The binder covers a patch of a Micromonosporaceae NADAR family protein where helices bearing several lysines meet a loop rich in aromatic residues. It is a nanobody, with both chains numbered sequentially. All structures and binding outcomes here are computed predictions, not assay measurements.

Target sequence: MLHEQQPPGYAWQLDSTRLLVEKMPINFYTPKFYALNNFSAHIIEFDGSLYPTSEHAYQAAKCVDSDGREAIRAARSPLQAKRLANETYKAFKDPDWGSKKVAVVEAILRTKLSQHPEVREALEESGQEEIVENSPTDYFWGEGADGSGQNTLGKLWMKIRDEGISRPE

Starting nanobody: QVQLVESGGGLVQAGGSLRLSCAASGIDFFDYFMGWYRQAPGKERELVAGIDGMEDDTYYADSVKGRFTISRDNAKNTVYLQMNSLKPEDTAVYYCAAIGPRGPRDIYWGQGTQVTVSS

Folding the sequences together gives this model.
């Protein structure tokens, strides 16, 4: 009656032969790269208006009602701007938003990059590393809880980086 | 207490349709990603479709794009999966999930509902 038990001792020698060094993705929620986050306190002039953050600009852009857009722009925080756009003014969401949102975000990212040297510096410091929005609840803009999300925001930043941020040197 | 109750599964012939429902209680529906996962015998559980809490941004696995539609009714605290053009490979137990801001450790699951697609 042979019920094979696990091999003695030597499994550890087989286990120890390789160290795999995985590169860590750039994460928007660290102090070093927070400037790439839409919630960062970088005022932008976008489409003729001043917005306290990129998030304010994004959320206002989806609202077709002028009073709603102003309420969102004037929100006290980026989270409040997000709540106004998606709760209070939900009925005024652009019916074509699904097809527009990526182009709008790209325009906002490029605007932010052009207006803030810190944002340019953070993007340059990311080097060649993967940039990931690792929000567990966002599968379109981020990677979601299980990493299967599209990471569209990280992909846009990598696209902008790869187009060659001008290096005058 | 968080509860997720699925309904709408059953046996259907290939090419047919089913609509799954998941009634949620005990969560703030706007803060959670709501997802439908499936698990076929001998396979890992996979995310099929999802909808985020505030922005209603949707996600679909490539294998179901164009055939499945996720939606939610916030007044009823219910998420739906409309499954059209069903194929035998869609046969699985379908689970409703709610994922909170804390990620993998903030996940709630329903009991599952069987979907069987006969050829």
């Amino acid at each position: 009656m042979l019920h094979e038990q696990q091999p003695p001792g030597y499994a550890w020698q087989l286990d120890s032969t390789r160290l795999l060094v995985e590169k860590m993705p750039i994460n928007f929620y660290t102090p070093k790269f927070y400037a790439l986050n839409n919630f960062s306190a970088h005022i932008i002039e976008f489409d003729g208006s001043l917005y306290p953050t990129s998030e304010h600009a994004y959320q206002a852009a989806k609202c077709v009602d002028s009073d709603g857009r102003e309420a969102i722009r004037a929100a006290r925080s980026p989270l409040q701007a997000k709540r106004l756009a998606n709760e209070t003014y939900k009925a005024f969401k652009d019916p074509d938003w699904g097809s527009k949102k990526v182009a709008v975000v790209e325009a906002i990212l490029r605007t932010k990059l052009s207006q803030h040297p810190e944002v340019r510096e953070a993007l340059e410091e990311s080097g060649q590393e993967e940039i990931v929005e690792n929000s567990p609840t966002d599968y379109f803009w981020g990677e979601g809880a299980d990493g299967s999300g599209q990471n569209t925001l990280g992909k846009l930043w990598m696209k902008i980086r790869d187009e060659g941020i001008s290096r005058p040197e | 207490q968080v509860q997720l109750v699925e309904s709408g599964g059953g046996l259907v012939q290939a090419g047919g349709s089913l609509r799954l429902s998941c009634a949620a209680s005990g969560i703030d529906f706007f803060d959670y990603f709501m997802g439908w996962y499936r698990q076929a015998p001998g396979k890992e559980r996979e995310l099929v479709a999802g909808i985020d809490g505030m922005e209603d941004d949707t996600y679909y696995a490539d294998s179901v794009k164009g055939r499945f539609t996720i939606s939610r009714d916030n007044a009823k605290n219910t998420v739906y999966l409309q499954m059209n053009s069903l194929k035998p490979e869609d046969t699985a137990v379908y689970y409703c999930a709610a994922i909170g801001p804390r990620g993998p450790r903030d996940i709630y699951w329903g009991q599952g509902t069987q979907v069987t697609v006969s050829s």

The first round changes the binder's aspartate 57 to arginine. This CDR2 aspartate forms a salt bridge with the target's Lys101 and a hydrogen bond with its Trp141. The variant is predicted to bind far more weakly than the starting design. It has no reliable pose, but a positive charge facing Lys101 is a likely problem.

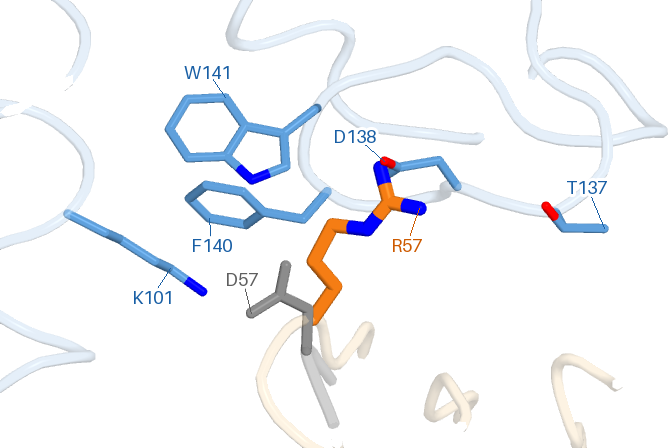
Aspartate 57 to arginine, overlaid on the earlier pose near target Lys101 and Trp141, with the old side chain gray, the new one orange and target residues blue. Each close-up shows one of several predicted models, with close polar atoms joined by dashes; the text follows the consensus of the predictions, so the two can differ.

Back on the starting design, CDR1 takes two replacements: phenylalanine 30 to alanine and phenylalanine 33 to leucine. The first ring rests on target Glu87, the second on Thr137 and Tyr139. The result is a large predicted loss. The complex cannot be placed with confidence, and losing either ring could be responsible.

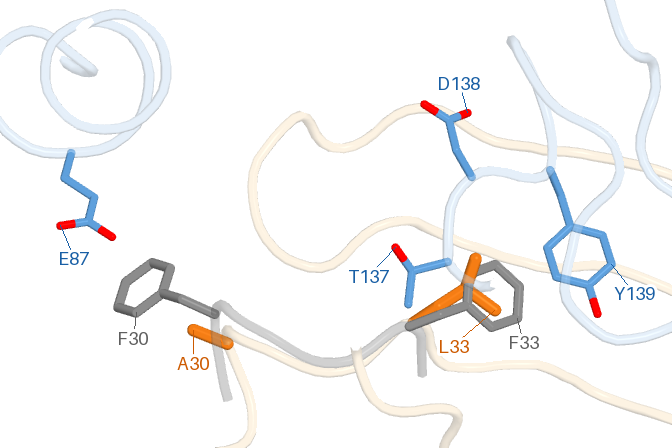
Phenylalanine 30 to alanine and phenylalanine 33 to leucine, with target Glu87, Thr137 and Tyr139.

Next come aspartate 52 to histidine and tyrosine 59 to asparagine, both in CDR2. Asp52 only grazes target Thr137, while Tyr59 lies against Tyr139. The pair is predicted to be harmful. The pose is uncertain, though a small polar amide may cover Tyr139 poorly.

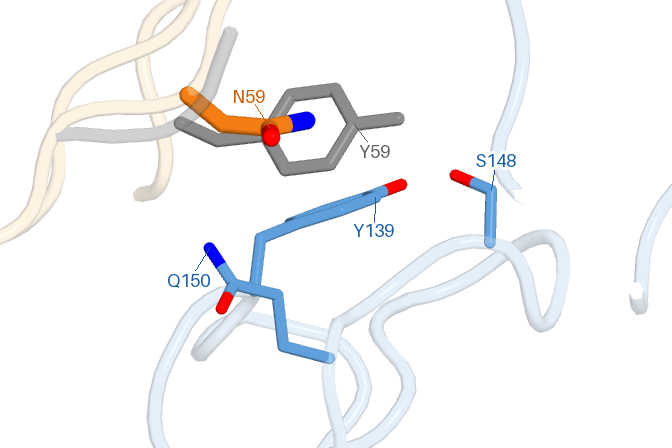
Tyrosine 59 to asparagine, with target Tyr139, Ser148 and Gln150.

The fourth round changes methionine 54 to serine and glutamate 55 to histidine. Met54 leans on the target's helical Lys82, Arg83 and Asn86. The binder's Glu55 forms salt bridges with Lys62 and Lys82 and hydrogen bonds with Gln59 and Lys93, despite sitting near the target's own Glu55. This variant is predicted to bind worse. No dependable pose emerges, plausibly because both packing and charge pairing are removed.

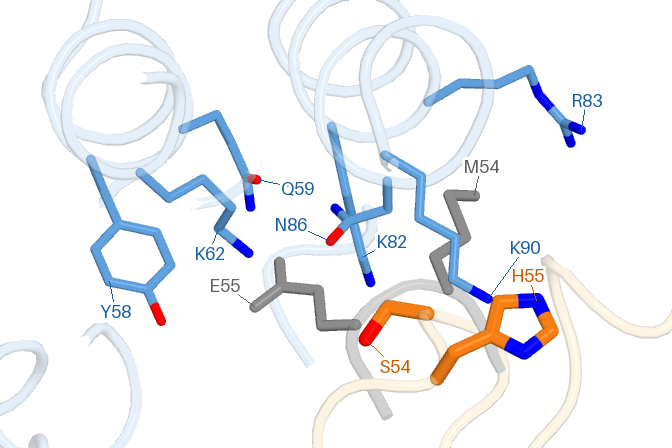
Methionine 54 to serine and glutamate 55 to histidine, with target Gln59, Lys62, Lys82 and Asn86.

Another round combines methionine 54 to isoleucine with aspartate 57 to asparagine, altering the residues that meet the Lys82 helix and Lys101. The design is predicted to bind more tightly and becomes the current lead. Ile54 keeps contact with Lys82 and Asn86, while Asn57 hydrogen bonds to Lys101 and packs against Phe140. The binder's Tyr37 and Asp52 gain hydrogen bonds to target Asp146 and the Tyr139 backbone, although its Glu55 loses the Lys82 salt bridge. A neutral amide may sit more comfortably near the target's acidic Asp138, but the two replacements cannot be credited separately.

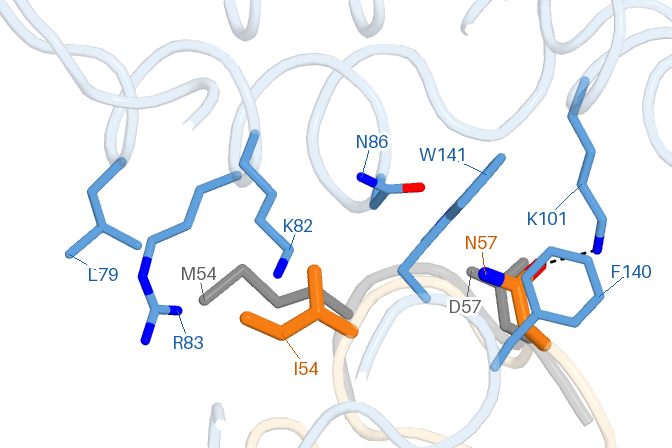
Methionine 54 to isoleucine and aspartate 57 to asparagine, with target Lys82, Asn86, Lys101 and Phe140.

On that lead, the sixth round changes tyrosine 59 to isoleucine and, in CDR3, isoleucine 99 to threonine. Tyr59 now touches target Gln150, and Ile99 touches Tyr139 and Ala145. A large predicted gain follows, and both replacements carry forward. Ile59 nestles against Tyr139, Phe140 and Gln150, while Thr99 both packs against Tyr139 and hydrogen bonds to it. The binder's Ile107 picks up Ala145, and Asp52 gives up its hydrogen bonds to the target backbone. Together the smaller side chains seem to fit the aromatic loop better.

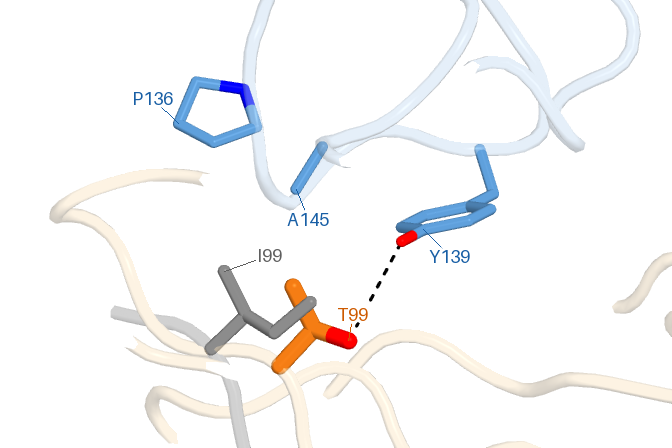
Isoleucine 99 to threonine, with target Pro136, Tyr139 and Ala145.

Then comes phenylalanine 30 to lysine, at a position with no lasting target contact in the current lead. The replacement is predicted to be helpful and is kept. Lys30 makes no lasting contact either, and the binder's Pro101 loses its packing on Thr137, so the contacts do not explain the gain.

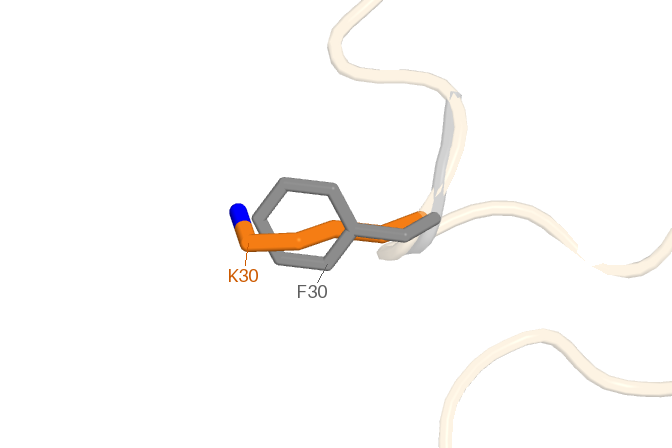
Phenylalanine 30 to lysine, with no target residue near enough to draw.

The eighth round pairs phenylalanine 33 to tyrosine with proline 101 to valine. Phe33 lies on target Thr137 and Tyr139, and Pro101 in CDR3 brushes Pro136 and Thr137. The variant is predicted to bind more weakly than the current lead. Tyr33 keeps the same partners and Val101 remains marginal. Salt bridges appear from the binder's Lys30 to Glu87 and from its Glu55 to Lys82, but framework Leu47 comes off Tyr139, which may matter more.

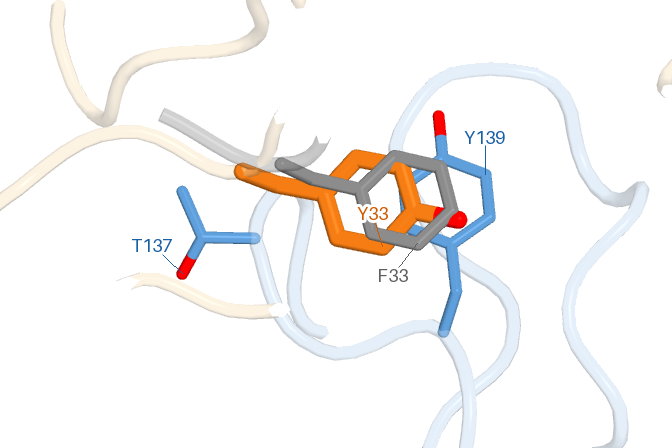
Phenylalanine 33 to tyrosine, with target Thr137 and Tyr139.

The following round combines phenylalanine 33 to tyrosine with glycine 103 to tyrosine. That CDR3 glycine only skims target Pro136 and Ala145. The outcome is a predicted loss. Tyr103 finds no stable partner, the same two salt bridges appear, and both Leu47 and Thr99 lose their packing on Tyr139. The added hydroxyl at 33 may disturb the fit around Tyr139 in both rounds, though it is never tested alone.

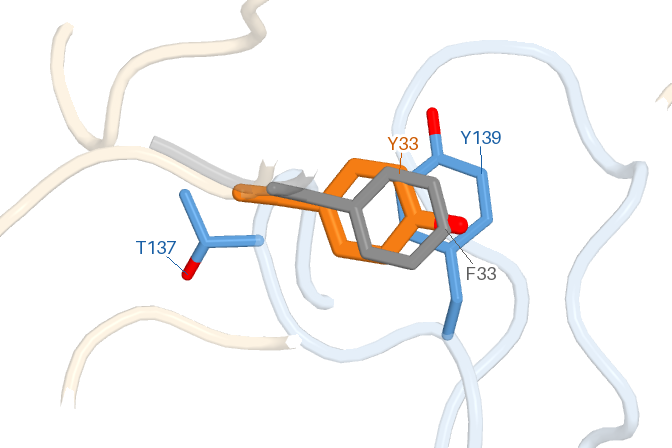
Phenylalanine 33 to tyrosine in this second pairing, with target Thr137 and Tyr139.

The tenth round changes asparagine 57 to isoleucine, replacing the amide that meets target Lys101 and Phe140. This design is predicted to bind far worse. The nanobody adopts a different pose, in which Ile57 merely grazes Thr137. Like arginine, isoleucine has no side-chain oxygen to offer Lys101, which suggests that the position needs a hydrogen bond acceptor.

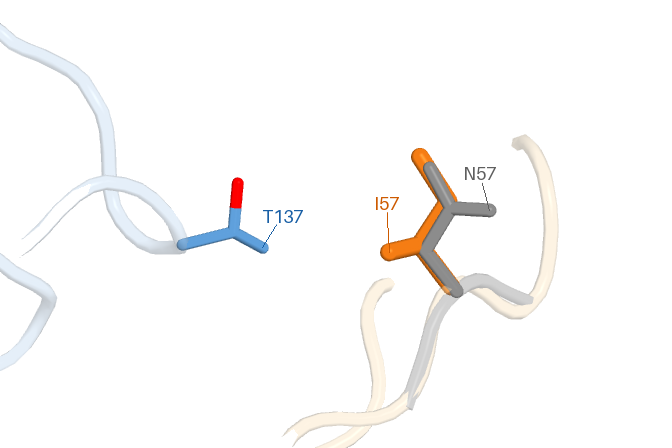
Asparagine 57 to isoleucine, with the two binders superimposed and target Thr137 drawn.

Next, isoleucine 59 to tyrosine restores the original residue where the current lead contacts target Tyr139, Phe140 and Gln150. The reversal is predicted to be very harmful. Tyr59 holds no steady contact, Leu47 leaves Ser148, and Thr99 stops packing on Tyr139, although Lys30 and Glu55 on the binder gain salt bridges. This single replacement shows that Ile59 matters to the current lead, probably because a compact branched side chain fits where a long ring does not.

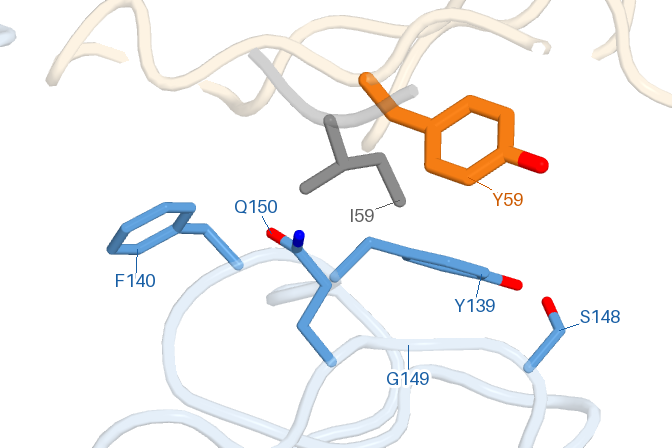
Isoleucine 59 to tyrosine, with target Tyr139, Phe140 and Gln150.

The twelfth round tries threonine 99 to glutamine with proline 101 to valine. Thr99 hydrogen bonds to target Tyr139, while Pro101 sits loosely by Pro136 and Thr137. Binding is predicted to be weaker. Gln99 lies against Ala145 instead of Tyr139, Val101 packs on Thr137, and the binder's Ile107 loses Ala145. The missing bond to Tyr139 is a plausible cause, but the valine could contribute.

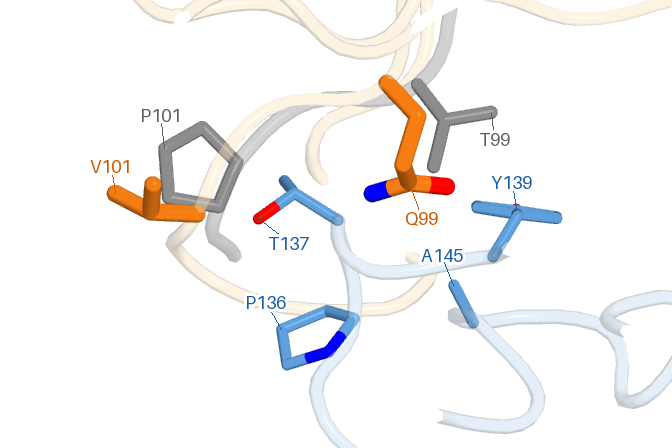
Threonine 99 to glutamine and proline 101 to valine, with target Thr137, Tyr139 and Ala145.

Asparagine 57 to glutamine and isoleucine 59 to valine then alter the residues facing target Lys101 and the Tyr139, Phe140 and Gln150 cluster. The pair is predicted to be harmless, with about the same binding, and the current lead stays. Gln57 keeps its predecessor's contacts and adds hydrogen bonds to Asp138 and Trp141, and Val59 keeps all three partners. The binder's Ile54, however, lifts off Lys82 and Asn86. Preserving an amide and a branched hydrophobe probably explains the tolerance.

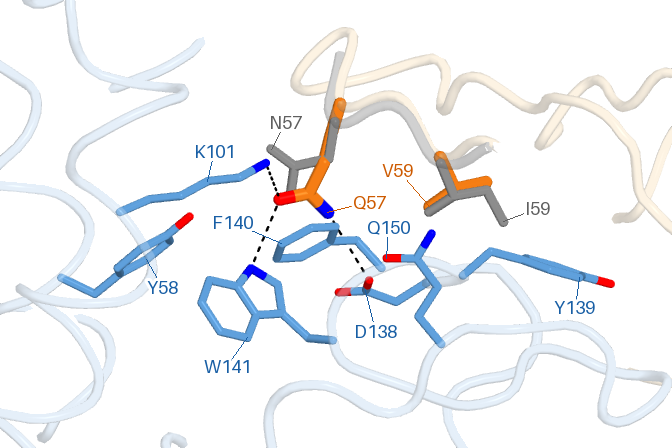
Asparagine 57 to glutamine and isoleucine 59 to valine, with target Lys101, Asp138, Tyr139, Phe140 and Trp141.

The fourteenth round changes glutamate 55 to proline and isoleucine 59 to glycine. In the current lead, the glutamate engages target Gln59, Lys62, Lys82 and Lys93, and the isoleucine sits against the aromatic loop. The variant is predicted to bind much more weakly. No trustworthy pose is found. Proline removes a charge and constrains the backbone, while glycine leaves no side chain to pack, so either could be at fault.

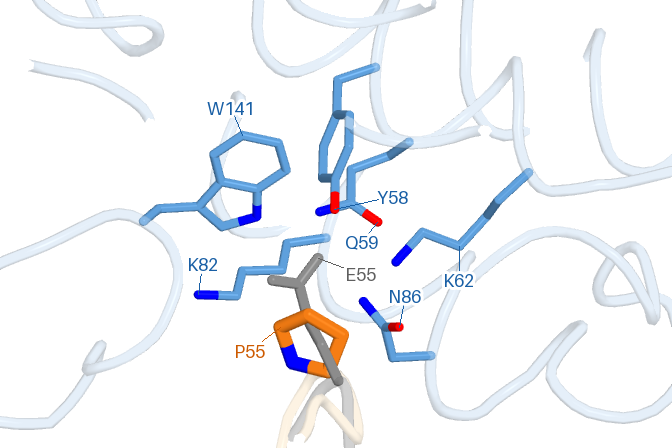
Glutamate 55 to proline, overlaid on the earlier pose near target Gln59, Lys62 and Lys82.

The fifteenth round combines glutamate 55 to methionine with threonine 99 to isoleucine, replacing the polar partners of target Lys62 and Tyr139. This brings a large predicted loss. The pose is unresolved, but neither new side chain can reproduce the salt bridge or the hydrogen bond. All three variants lacking the binder's Glu55 fare worse, although each carries a second replacement.

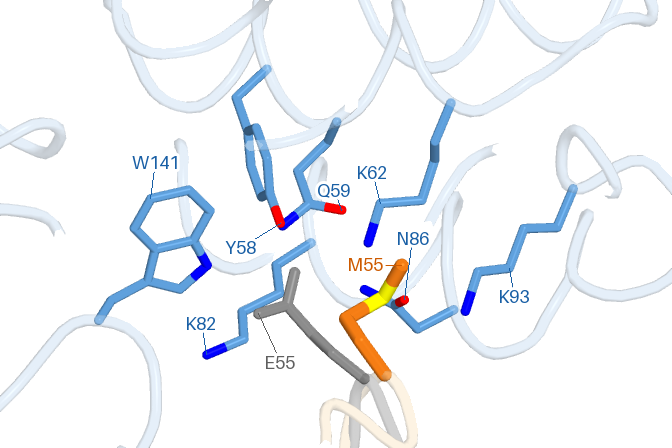
Glutamate 55 to methionine, overlaid on the earlier pose near target Gln59, Lys62, Lys82 and Lys93.

The best design overall is the lead from round seven, carrying Lys30, Ile54, Asn57, Ile59 and Thr99. It has a confidently modelled interface and is predicted to bind far better than the starting nanobody.

Final nanobody: QVQLVESGGGLVQAGGSLRLSCAASGIDFKDYFMGWYRQAPGKERELVAGIDGIEDNTIYADSVKGRFTISRDNAKNTVYLQMNSLKPEDTAVYYCAATGPRGPRDIYWGQGTQVTVSS

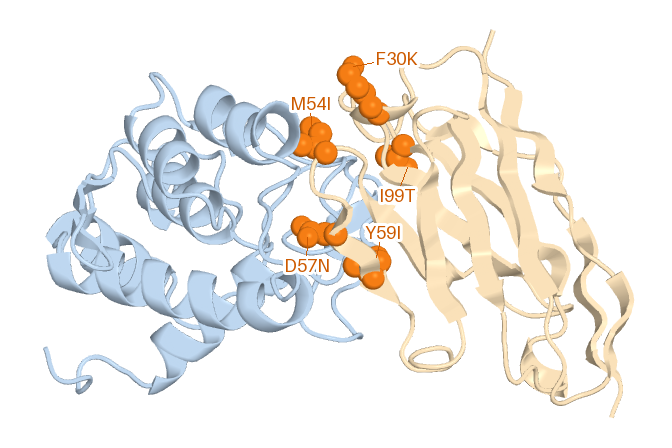
The final complex, with the target pale blue, the binder pale orange and the side chains that differ from the start as orange spheres.

For this target, the predictions favor a binder that closely surrounds Tyr139. That means phenylalanine at 33, leucine at 47, a compact branched hydrophobe at 59 and threonine at 99 to supply a hydrogen bond. The binder's Tyr37 and Ile107 extend the interface to target Asp146 and Ala145.

Toward the target's lysines, the predictions favor an amide at 57 for Lys101, glutamate at 55 for Lys62, and the untested Asp56 for Lys90, with isoleucine at 54 against Lys82 and Asn86. Lysine is preferred to phenylalanine at 30 for reasons the contacts leave open. The clearest things to avoid are arginine or isoleucine at 57 and tyrosine at 59. On less direct evidence, also avoid tyrosine at 33, removing the acid at 55, and trading packing on Tyr139 for extra salt bridges.